# An antibody Fv against a phosphatase-like domain

The target is a beta-lactamase hydrolase-like protein phosphatase-like domain-containing protein from Gammaproteobacteria, or possibly one domain of it: MPDSTQDNTQDNLRYIKLTDTVAASPQITADDMSAVAAAGYKIVINNRPDGEAMGQPTSEELRQAAEAAGLEYHYYPLNAFNYPGDDLSAMAALFDDPRGVFAFCRSGTRSSNLWISSRSGDAQGQARQHAQQLGFDVSMSMA

The starting Fv: VH: QVQLQESGPGLVKPSETLSLTCTVSGFSVSSSPWHWVRQAPGKGLEWLGVIDSKGKTKYNTPFTSRLTISVDTSKNQFSLKLSSVTAADTAVYYCAREIGDGELHWGQGTLVTVSS VL: EIVLTQSPDFQSVTPKEKVTITCRASQSVDDELHWYQQKPDQSPKLLIKHASELESGIPSRFSGSGSGTDFTLTINSLEAEDAATYYCQQGLLLPFTFGQGTKLEIK

The two are predicted to dock like this:
């Protein structure tokens, strides 16, 4: 997770805005879903494969919590083996949704790189530079 | 408690196929990516490749023409075959479980010597 | 692919001293840098994951720091049993790659 902290005013939820409508975050809990909704996001993308750490919430637990909070939930697990996953165009469509996307993994790095990779043309290079200036490692989007 | 145990012949003749099996206990082979790594005597560690539970593989570039990694879920095992071996393939071969995202837990290792 | 360079290659150390081993990556690996200890005739053992997280069961005299390209493994009060070869490994991109190793011996 980058050193800078953004939008941690009234909640303990920690995330960084990549755009006005896209956020990247380290791992969240089921209890965090109400704060995600309160922050104005409608779509949650979980980029962390189940079973990476002891005590990690499962995707199913997080899906139930997200739906209970009125959020649309997408499980799109990423690792070094499968990056950028099997359906980058579907992820691009989600990131383009004006309702707002909150994406997370262990540290936010996989999610921020997925957003970069989903951009096209000159926008991808601009997104990469922007994420790098926010403190994210952008190496996954360059491979 | 997860245990990994490599097995197979310790001696292989040049030009033949090296064949090893990793037996997994305490955990299902169906869920983690599984790796093979080797270490020539007195040398460093060399990553060979990875397989997931669905049988998809990625191999390190020098080995793409000679290496096959496979999984057998009914036996809770995964395997390595390396064809056309030479003395340069003499090494301790390790199977490894990927824990989390990129860190490895290692089996005991088995020495394979390639000699006439 | 990502090349990891360790320093030093070898160090002879006195018990109770502080030991520092470095690992430099040819490009950023974020925090996906892991440290292993390998004793003679043994398999590598995970010490530190994600640059700074101590693996369960590993003594607290071991610590790790760094991110991006520059990483450090520290042993704060060396014990005789710490004589081993230490490797860094990046897990961000395939192929996974390892440093060349740092051998520690006890004086």
């Amino acid at each position: 997770m980058p050193d800078s902290t953004q939008d941690n005013t009234q909640d303990n939820l920690r995330y960084i805005k990549l755009t006005d409508t896209v956020a990247a975050s380290p791992q969240i809990t089921a209890d965090d879903m109400s704060a995600v909704a309160a922050a104005g996001y409608k779509i949650v993308i979980n980029n962390r494969p189940d079973g990476e750490a002891m005590g990690q919430p499962t995707s199913e637990e997080l899906r139930q919590a997200a739906e209970a909070a009125g959020l649309e939930y997408h499980y799109y697990p990423l690792n070094a083996f499968n990056y950028p996953g099997d359906d980058l165009s579907a992820m691009a469509a989600l990131f383009d949704d004006p309702r707002g996307v909150f994406a997370f993994c262990r540290s936010g790095t996989r999610s921020s790189n997925l957003w970069i990779s989903s951009r096209s043309g000159d926008a991808q290079g601009q997104a990469r530079q922007h994420a790098q200036q926010l403190g994210f490692d952008v190496s996954m989007s360059m491979a | 408690q997860v245990q990994l145990q490599e097995s197979g012949p310790g001696l292989v003749k040049p030009s033949e196929t090296l064949s090893l099996t990793c037996t997994v206990s305490g955990f299902s082979v169906s869920s983690s990516p599984w790796h093979w790594v080797r270490q020539a005597p007195g040398k460093g560690l060399e990553w060979l490749g990875v397989i997931d539970s669905k049988g998809k593989t990625k191999y390190n570039t020098p080995f793409t023409s000679r290496l096959t990694i496979s999984v057998d879920t009914s036996k809770n095992q995964f395997s390595l075959k390396l064809s056309s071996v030479t003395a340069a393939d003499t090494a301790v071969y390790y199977c490894a479980r990927e824990i989390g995202d990129g860190e490895l837990h290692w089996g005991q290792g088995t020495l394979v010597t390639v000699s006439s | 692919e990502i090349v990891l360079t360790q320093s030093p290659d070898f160090q002879s150390v006195t018990p109770k001293e502080k030991v520092t081993i470095t690992c430099r990556a040819s490009q950023s690996v974020d925090d996906e840098l892991h440290w292993y200890q390998q004793k003679p005739d043994q398999s590598p053992k995970l010490l530190i994951k994600h640059a700074s997280e101590l693996e369960s069961g590993i003594p607290s005299r071991f610590s790790g720091s760094g991110s991006g390209t520059d990483f450090t493994l520290t042993i704060n009060s060396l014990e005789a049993e710490d004589a081993a070869t230490y490797y860094c490994q990046q897990g961000l991109l395939l192929p996974f790659t390892f440093g060349q190793g740092t051998k520690l011996e006890i004086k």

The prefixes H: and L: mark the antibody's heavy and light chains, and target residues have no prefix. Numbering is sequential along each chain. Structures and binding effects alike are a structure prediction model's presumably sensible guesses, not measurements.

The site has an aromatic patch at A80 and F81, a charged cluster of E52, R106 and R110, and an area around T109, D137 and M140. Each round tests a mutation against the parent, the best design so far.

## Light-chain contacts with T109, F81 and R106

Round 1. What does L:D30N do in CDR-L1?

Prediction: It scores far below the parent. The aspartate hydrogen-bonds to T109 and, through its backbone, to D137, while the mutant cannot be placed reliably. Asparagine is similar in shape, so the negative charge probably matters, even with the acidic D137 nearby.

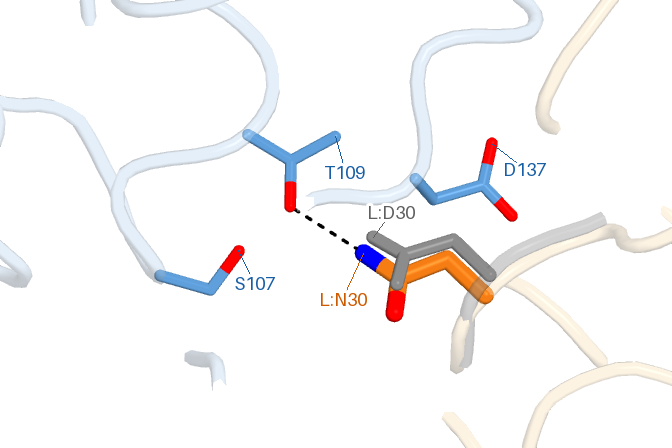
L:D30N near S107, T109 and D137, with the old side chain gray, the new one orange and target residues blue. These views use one predicted model apiece and draw its polar contacts as dashes; the text follows the consensus of the predictions, so the two can differ.

Round 2. How does L:L94D fare in CDR-L3?

Prediction: It is predicted to bind much worse. The leucine rests against A80 and F81, and with aspartate no dependable pose emerges. Burying a charge against these nonpolar residues is likely costly.

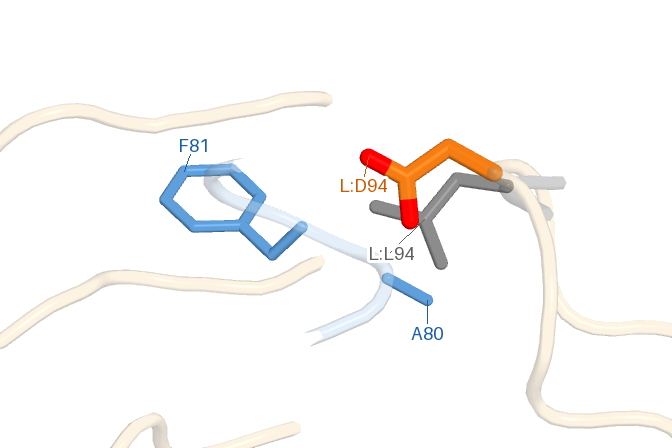
L:L94D beside A80 and F81.

Round 3. What about reversing a charge with L:D30K?

Prediction: The mutant comes out far behind. Its placement is uncertain, but lysine's side chain cannot accept a hydrogen bond from T109 as aspartate's can, and it may also be too long.

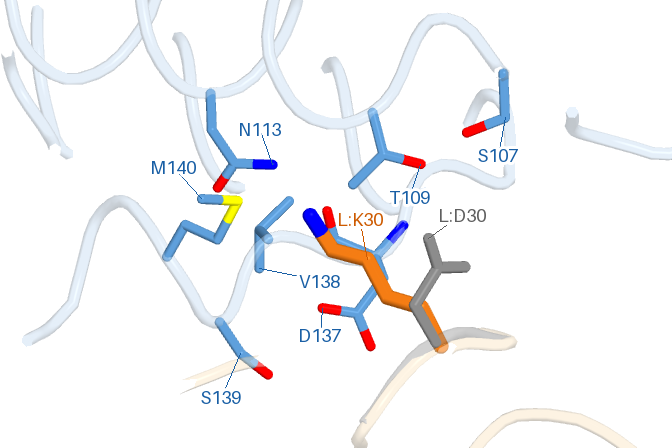
L:D30K laid onto the parent's pose, near T109, D137 and M140.

Round 4. What follows from L:D31Q, one position along?

Prediction: Modelled binding is much worse. The aspartate forms a salt bridge with R106, which neutral glutamine cannot do. That loss may be why the mutant finds no convincing position.

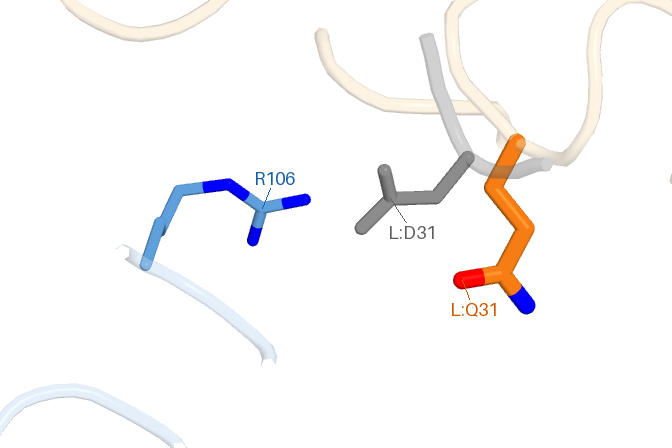
L:D31Q beside R106.

## Contacts with E52, F81 and R106

Round 5. How does H:G100D in CDR-H3 compare with the parent?

Prediction: It scores below the parent. The glycine makes a backbone-to-backbone hydrogen bond with E52, and the mutant has no reliable pose. An acidic side chain may crowd this close approach or repel E52.

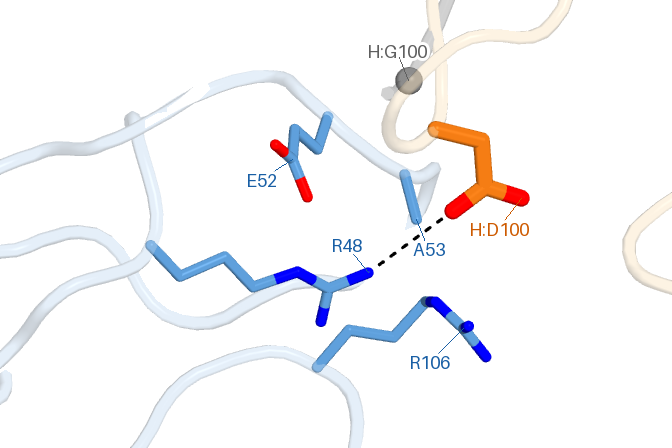
H:G100D among R48, E52, A53 and R106.

Round 6. What is the effect of H:V50M in CDR-H2?

Prediction: It comes out far behind. The valine is one of several antibody residues gathered around F81. The longer methionine may not fit among them, though the mutant complex is too uncertain to show this.

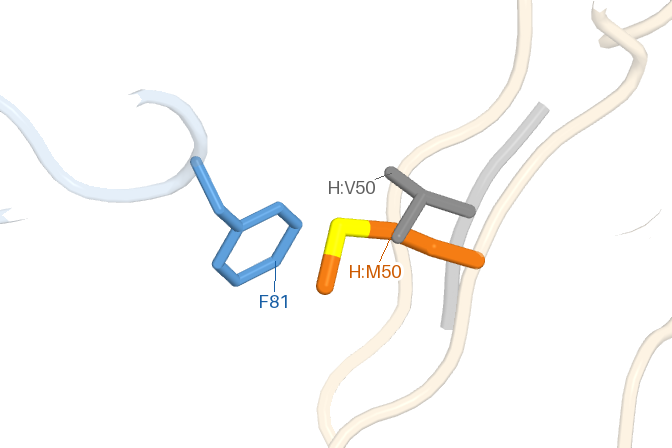
H:V50M beside F81.

Round 7. Where does H:G100E rank?

Prediction: It scores far below the parent. The glycine's backbone bond to E52 gives way to an unsettled pose. Both acids fare poorly, consistent with crowding or charge repulsion.

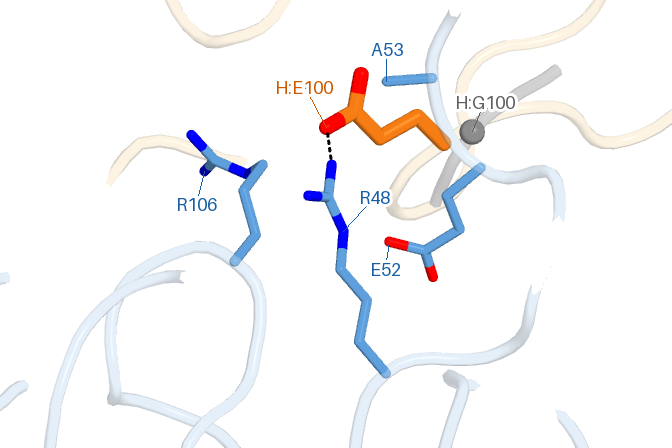
H:G100E among R48, E52, A53 and R106.

Round 8. What happens with L:E32V in CDR-L1?

Prediction: It comes out ahead and becomes the parent. The glutamate forms a salt bridge with R106, whereas valine only grazes that arginine. H:D101 also stops packing against E52 and R110. These lost contacts do not explain the gain. One possibility is that, with L:D31 and H:D101 already paired with R106, another acid costs more to strip of water than it returns.

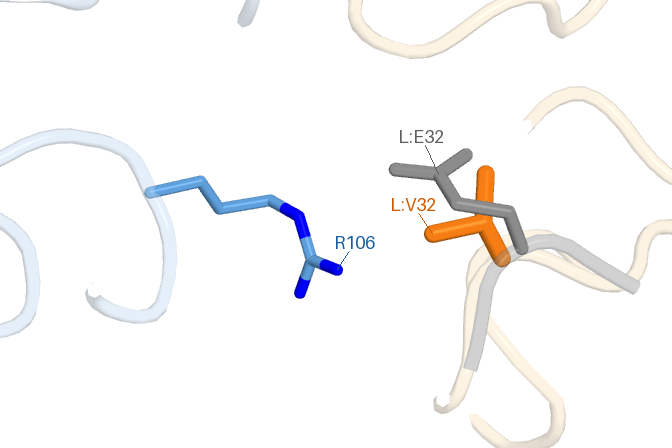
L:E32V beside R106.

## CDR-H2 and F81

Round 9. With L:E32V in place, what does H:K58L do?

Prediction: The variant is expected to bind much worse. The lysine lies against F81 and hydrogen-bonds to its backbone. Leucine offers a nonpolar surface but no side-chain donor, which may explain why no clear pose forms.

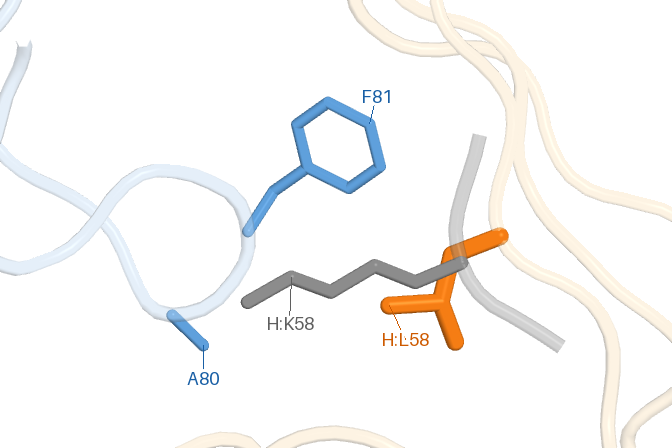
H:K58L near A80 and F81.

Round 10. How does a ring fare there, in H:K58H?

Prediction: It scores far below the parent, with no trustworthy placement. Histidine can donate a hydrogen bond, but it is shorter and stiffer than lysine and may not reach the F81 backbone.

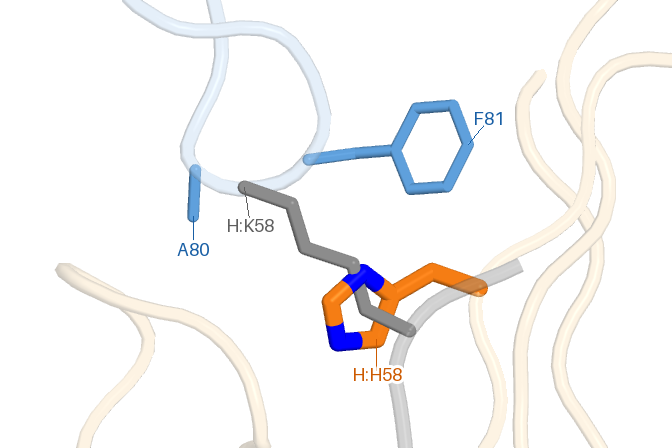
H:K58H near A80 and F81.

Round 11. What does H:K58I give?

Prediction: It comes out far behind, and its pose is also unresolved. Together, these substitutions suggest that the position needs both lysine's long hydrocarbon stem against F81 and its terminal donor.

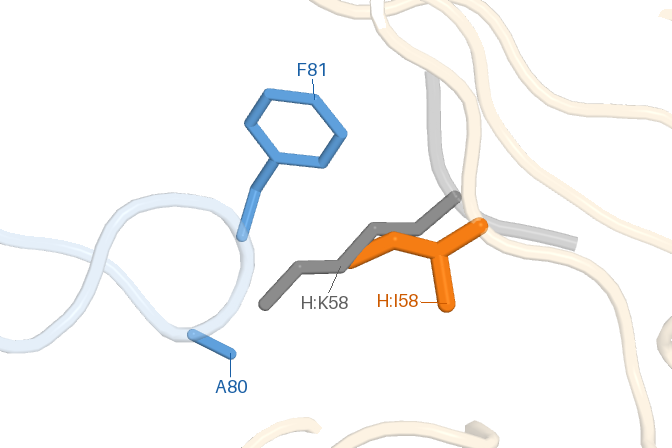
H:K58I near A80 and F81.

Round 12. What of H:K56V, at the nearby lysine?

Prediction: It is predicted to bind worse. Both lysine and valine sit against F81, so the contacts do not account for the drop.

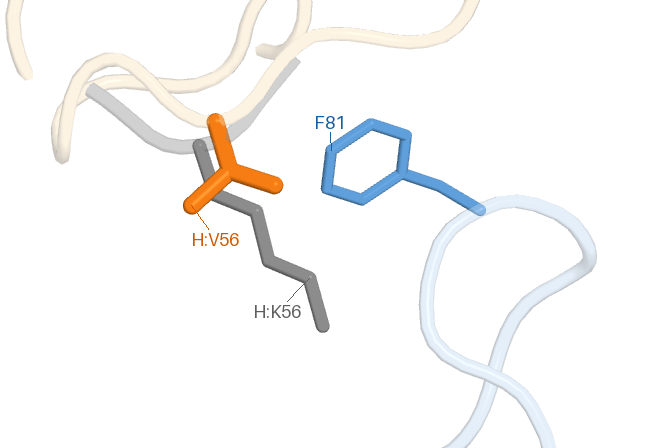
H:K56V beside F81.

## CDR-H3 and the light-chain loops

Round 13. How does H:G100D behave in a parent carrying L:E32V?

Prediction: It scores far below this parent. Here the glycine only brushes E52, yet the mutant still lacks a dependable pose. Glycine's small size, flexibility or lack of charge may therefore matter beyond any hydrogen bond.

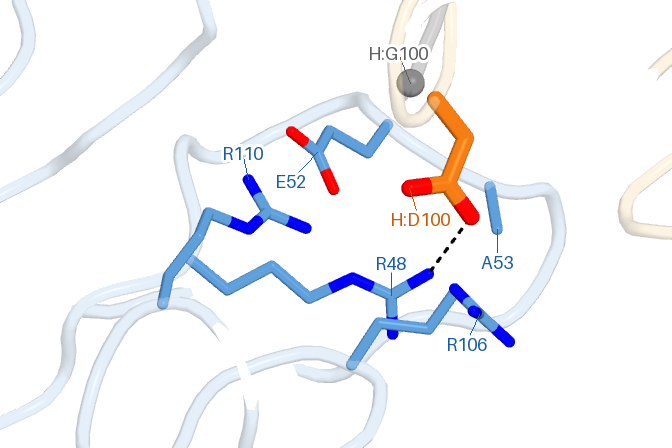
H:G100D near E52, R106 and R110.

Round 14. What is the outcome of L:D30T?

Prediction: Computed binding is much worse. The aspartate still hydrogen-bonds to T109 and D137, while the threonine variant cannot be positioned with confidence. Asparagine, lysine and threonine all lack the carboxylate, which appears to be the important feature.

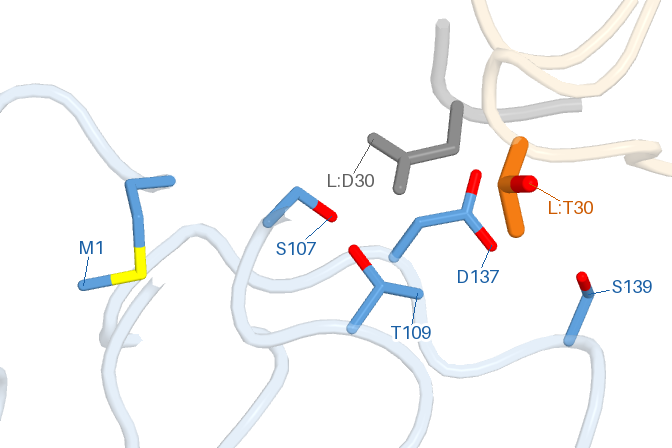
L:D30T near S107, T109, D137 and S139.

Round 15. How does H:D101M compare?

Prediction: It scores above the parent and is carried forward with L:E32V. The aspartate forms salt bridges with R106 and R110 but sits close to the like-charged E52. Methionine instead nestles against N79, A80 and R110. The new packing and the relief of repulsion plausibly outweigh the lost bridges.

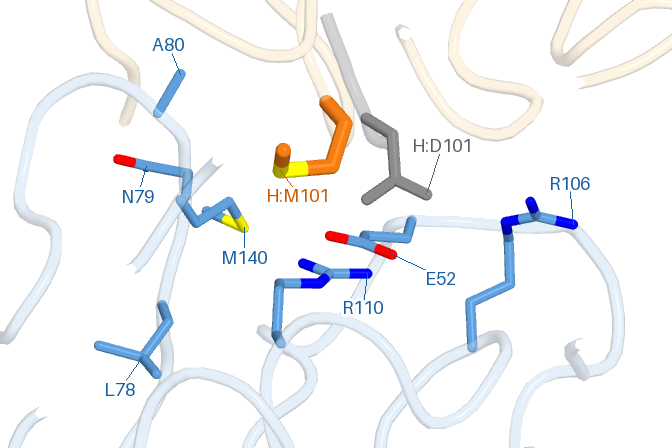
H:D101M among E52, N79, A80, R106 and R110.

Round 16. What does L:L94Y do at the aromatic patch?

Prediction: It comes out far behind. The leucine's fit against A80 and F81 gives way to an uncertain complex. Tyrosine is bulkier and has a polar tip, so this and L:L94D suggest a need for a medium-sized nonpolar side chain.

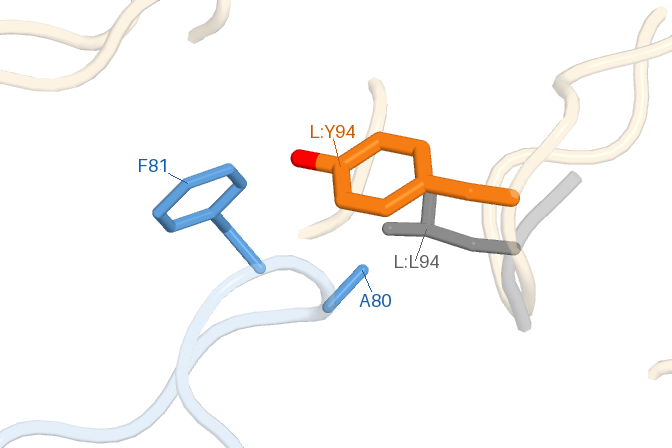
L:L94Y beside A80 and F81.

Round 17. What comes of H:E103F in CDR-H3?

Prediction: It is predicted to bind better and is kept. Neither side chain touches the target consistently, and the only addition elsewhere is L:D30 approaching the like-charged D137, so contacts do not explain the gain. An indirect effect on loop shape or overall charge is possible.

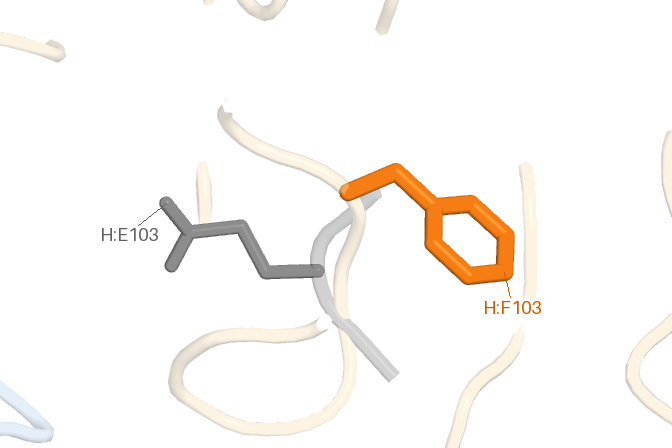
H:E103F, with no target residue close enough to be drawn.

## The whole interface

The best design combines L:E32V/H:D101M/H:E103F: VH: QVQLQESGPGLVKPSETLSLTCTVSGFSVSSSPWHWVRQAPGKGLEWLGVIDSKGKTKYNTPFTSRLTISVDTSKNQFSLKLSSVTAADTAVYYCAREIGMGFLHWGQGTLVTVSS VL: EIVLTQSPDFQSVTPKEKVTITCRASQSVDDVLHWYQQKPDQSPKLLIKHASELESGIPSRFSGSGSGTDFTLTINSLEAEDAATYYCQQGLLLPFTFGQGTKLEIK

It comes out far ahead of the start in the prediction, and its interface is modelled with moderate confidence.

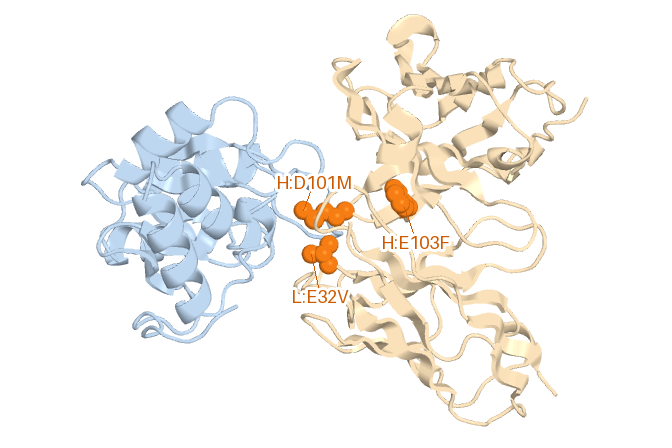
The final complex, with the target pale blue, the binder pale orange and the mutated side chains as orange spheres.

Around A80 and F81, the predictions favor closely fitted side chains: a small nonpolar one at H:V50, a medium one at L:L94, and a long hydrogen-bond donor at H:K58. H:D52 and L:F96 add packing, and H:K54 pairs with D86, though none of these is varied. Lysine is preferred to valine at H:K56.

Near T109, they favor the short carboxylate of L:D30, with L:S28 bonding to D137 and L:L92 and L:L93 covering M140. At R106 they favor the acid of L:D31, accompanied in the final model by L:H50 and L:E53. Yet not every salt bridge earns its place: nonpolar L:V32 and H:M101 score above the acids they replace, as does H:F103 away from the contact surface.

The changes to avoid, by these predictions, are removing the charge at L:D30 or L:D31, putting an acid at H:G100, shortening H:K58, enlarging H:V50, and adding bulk or charge at L:L94.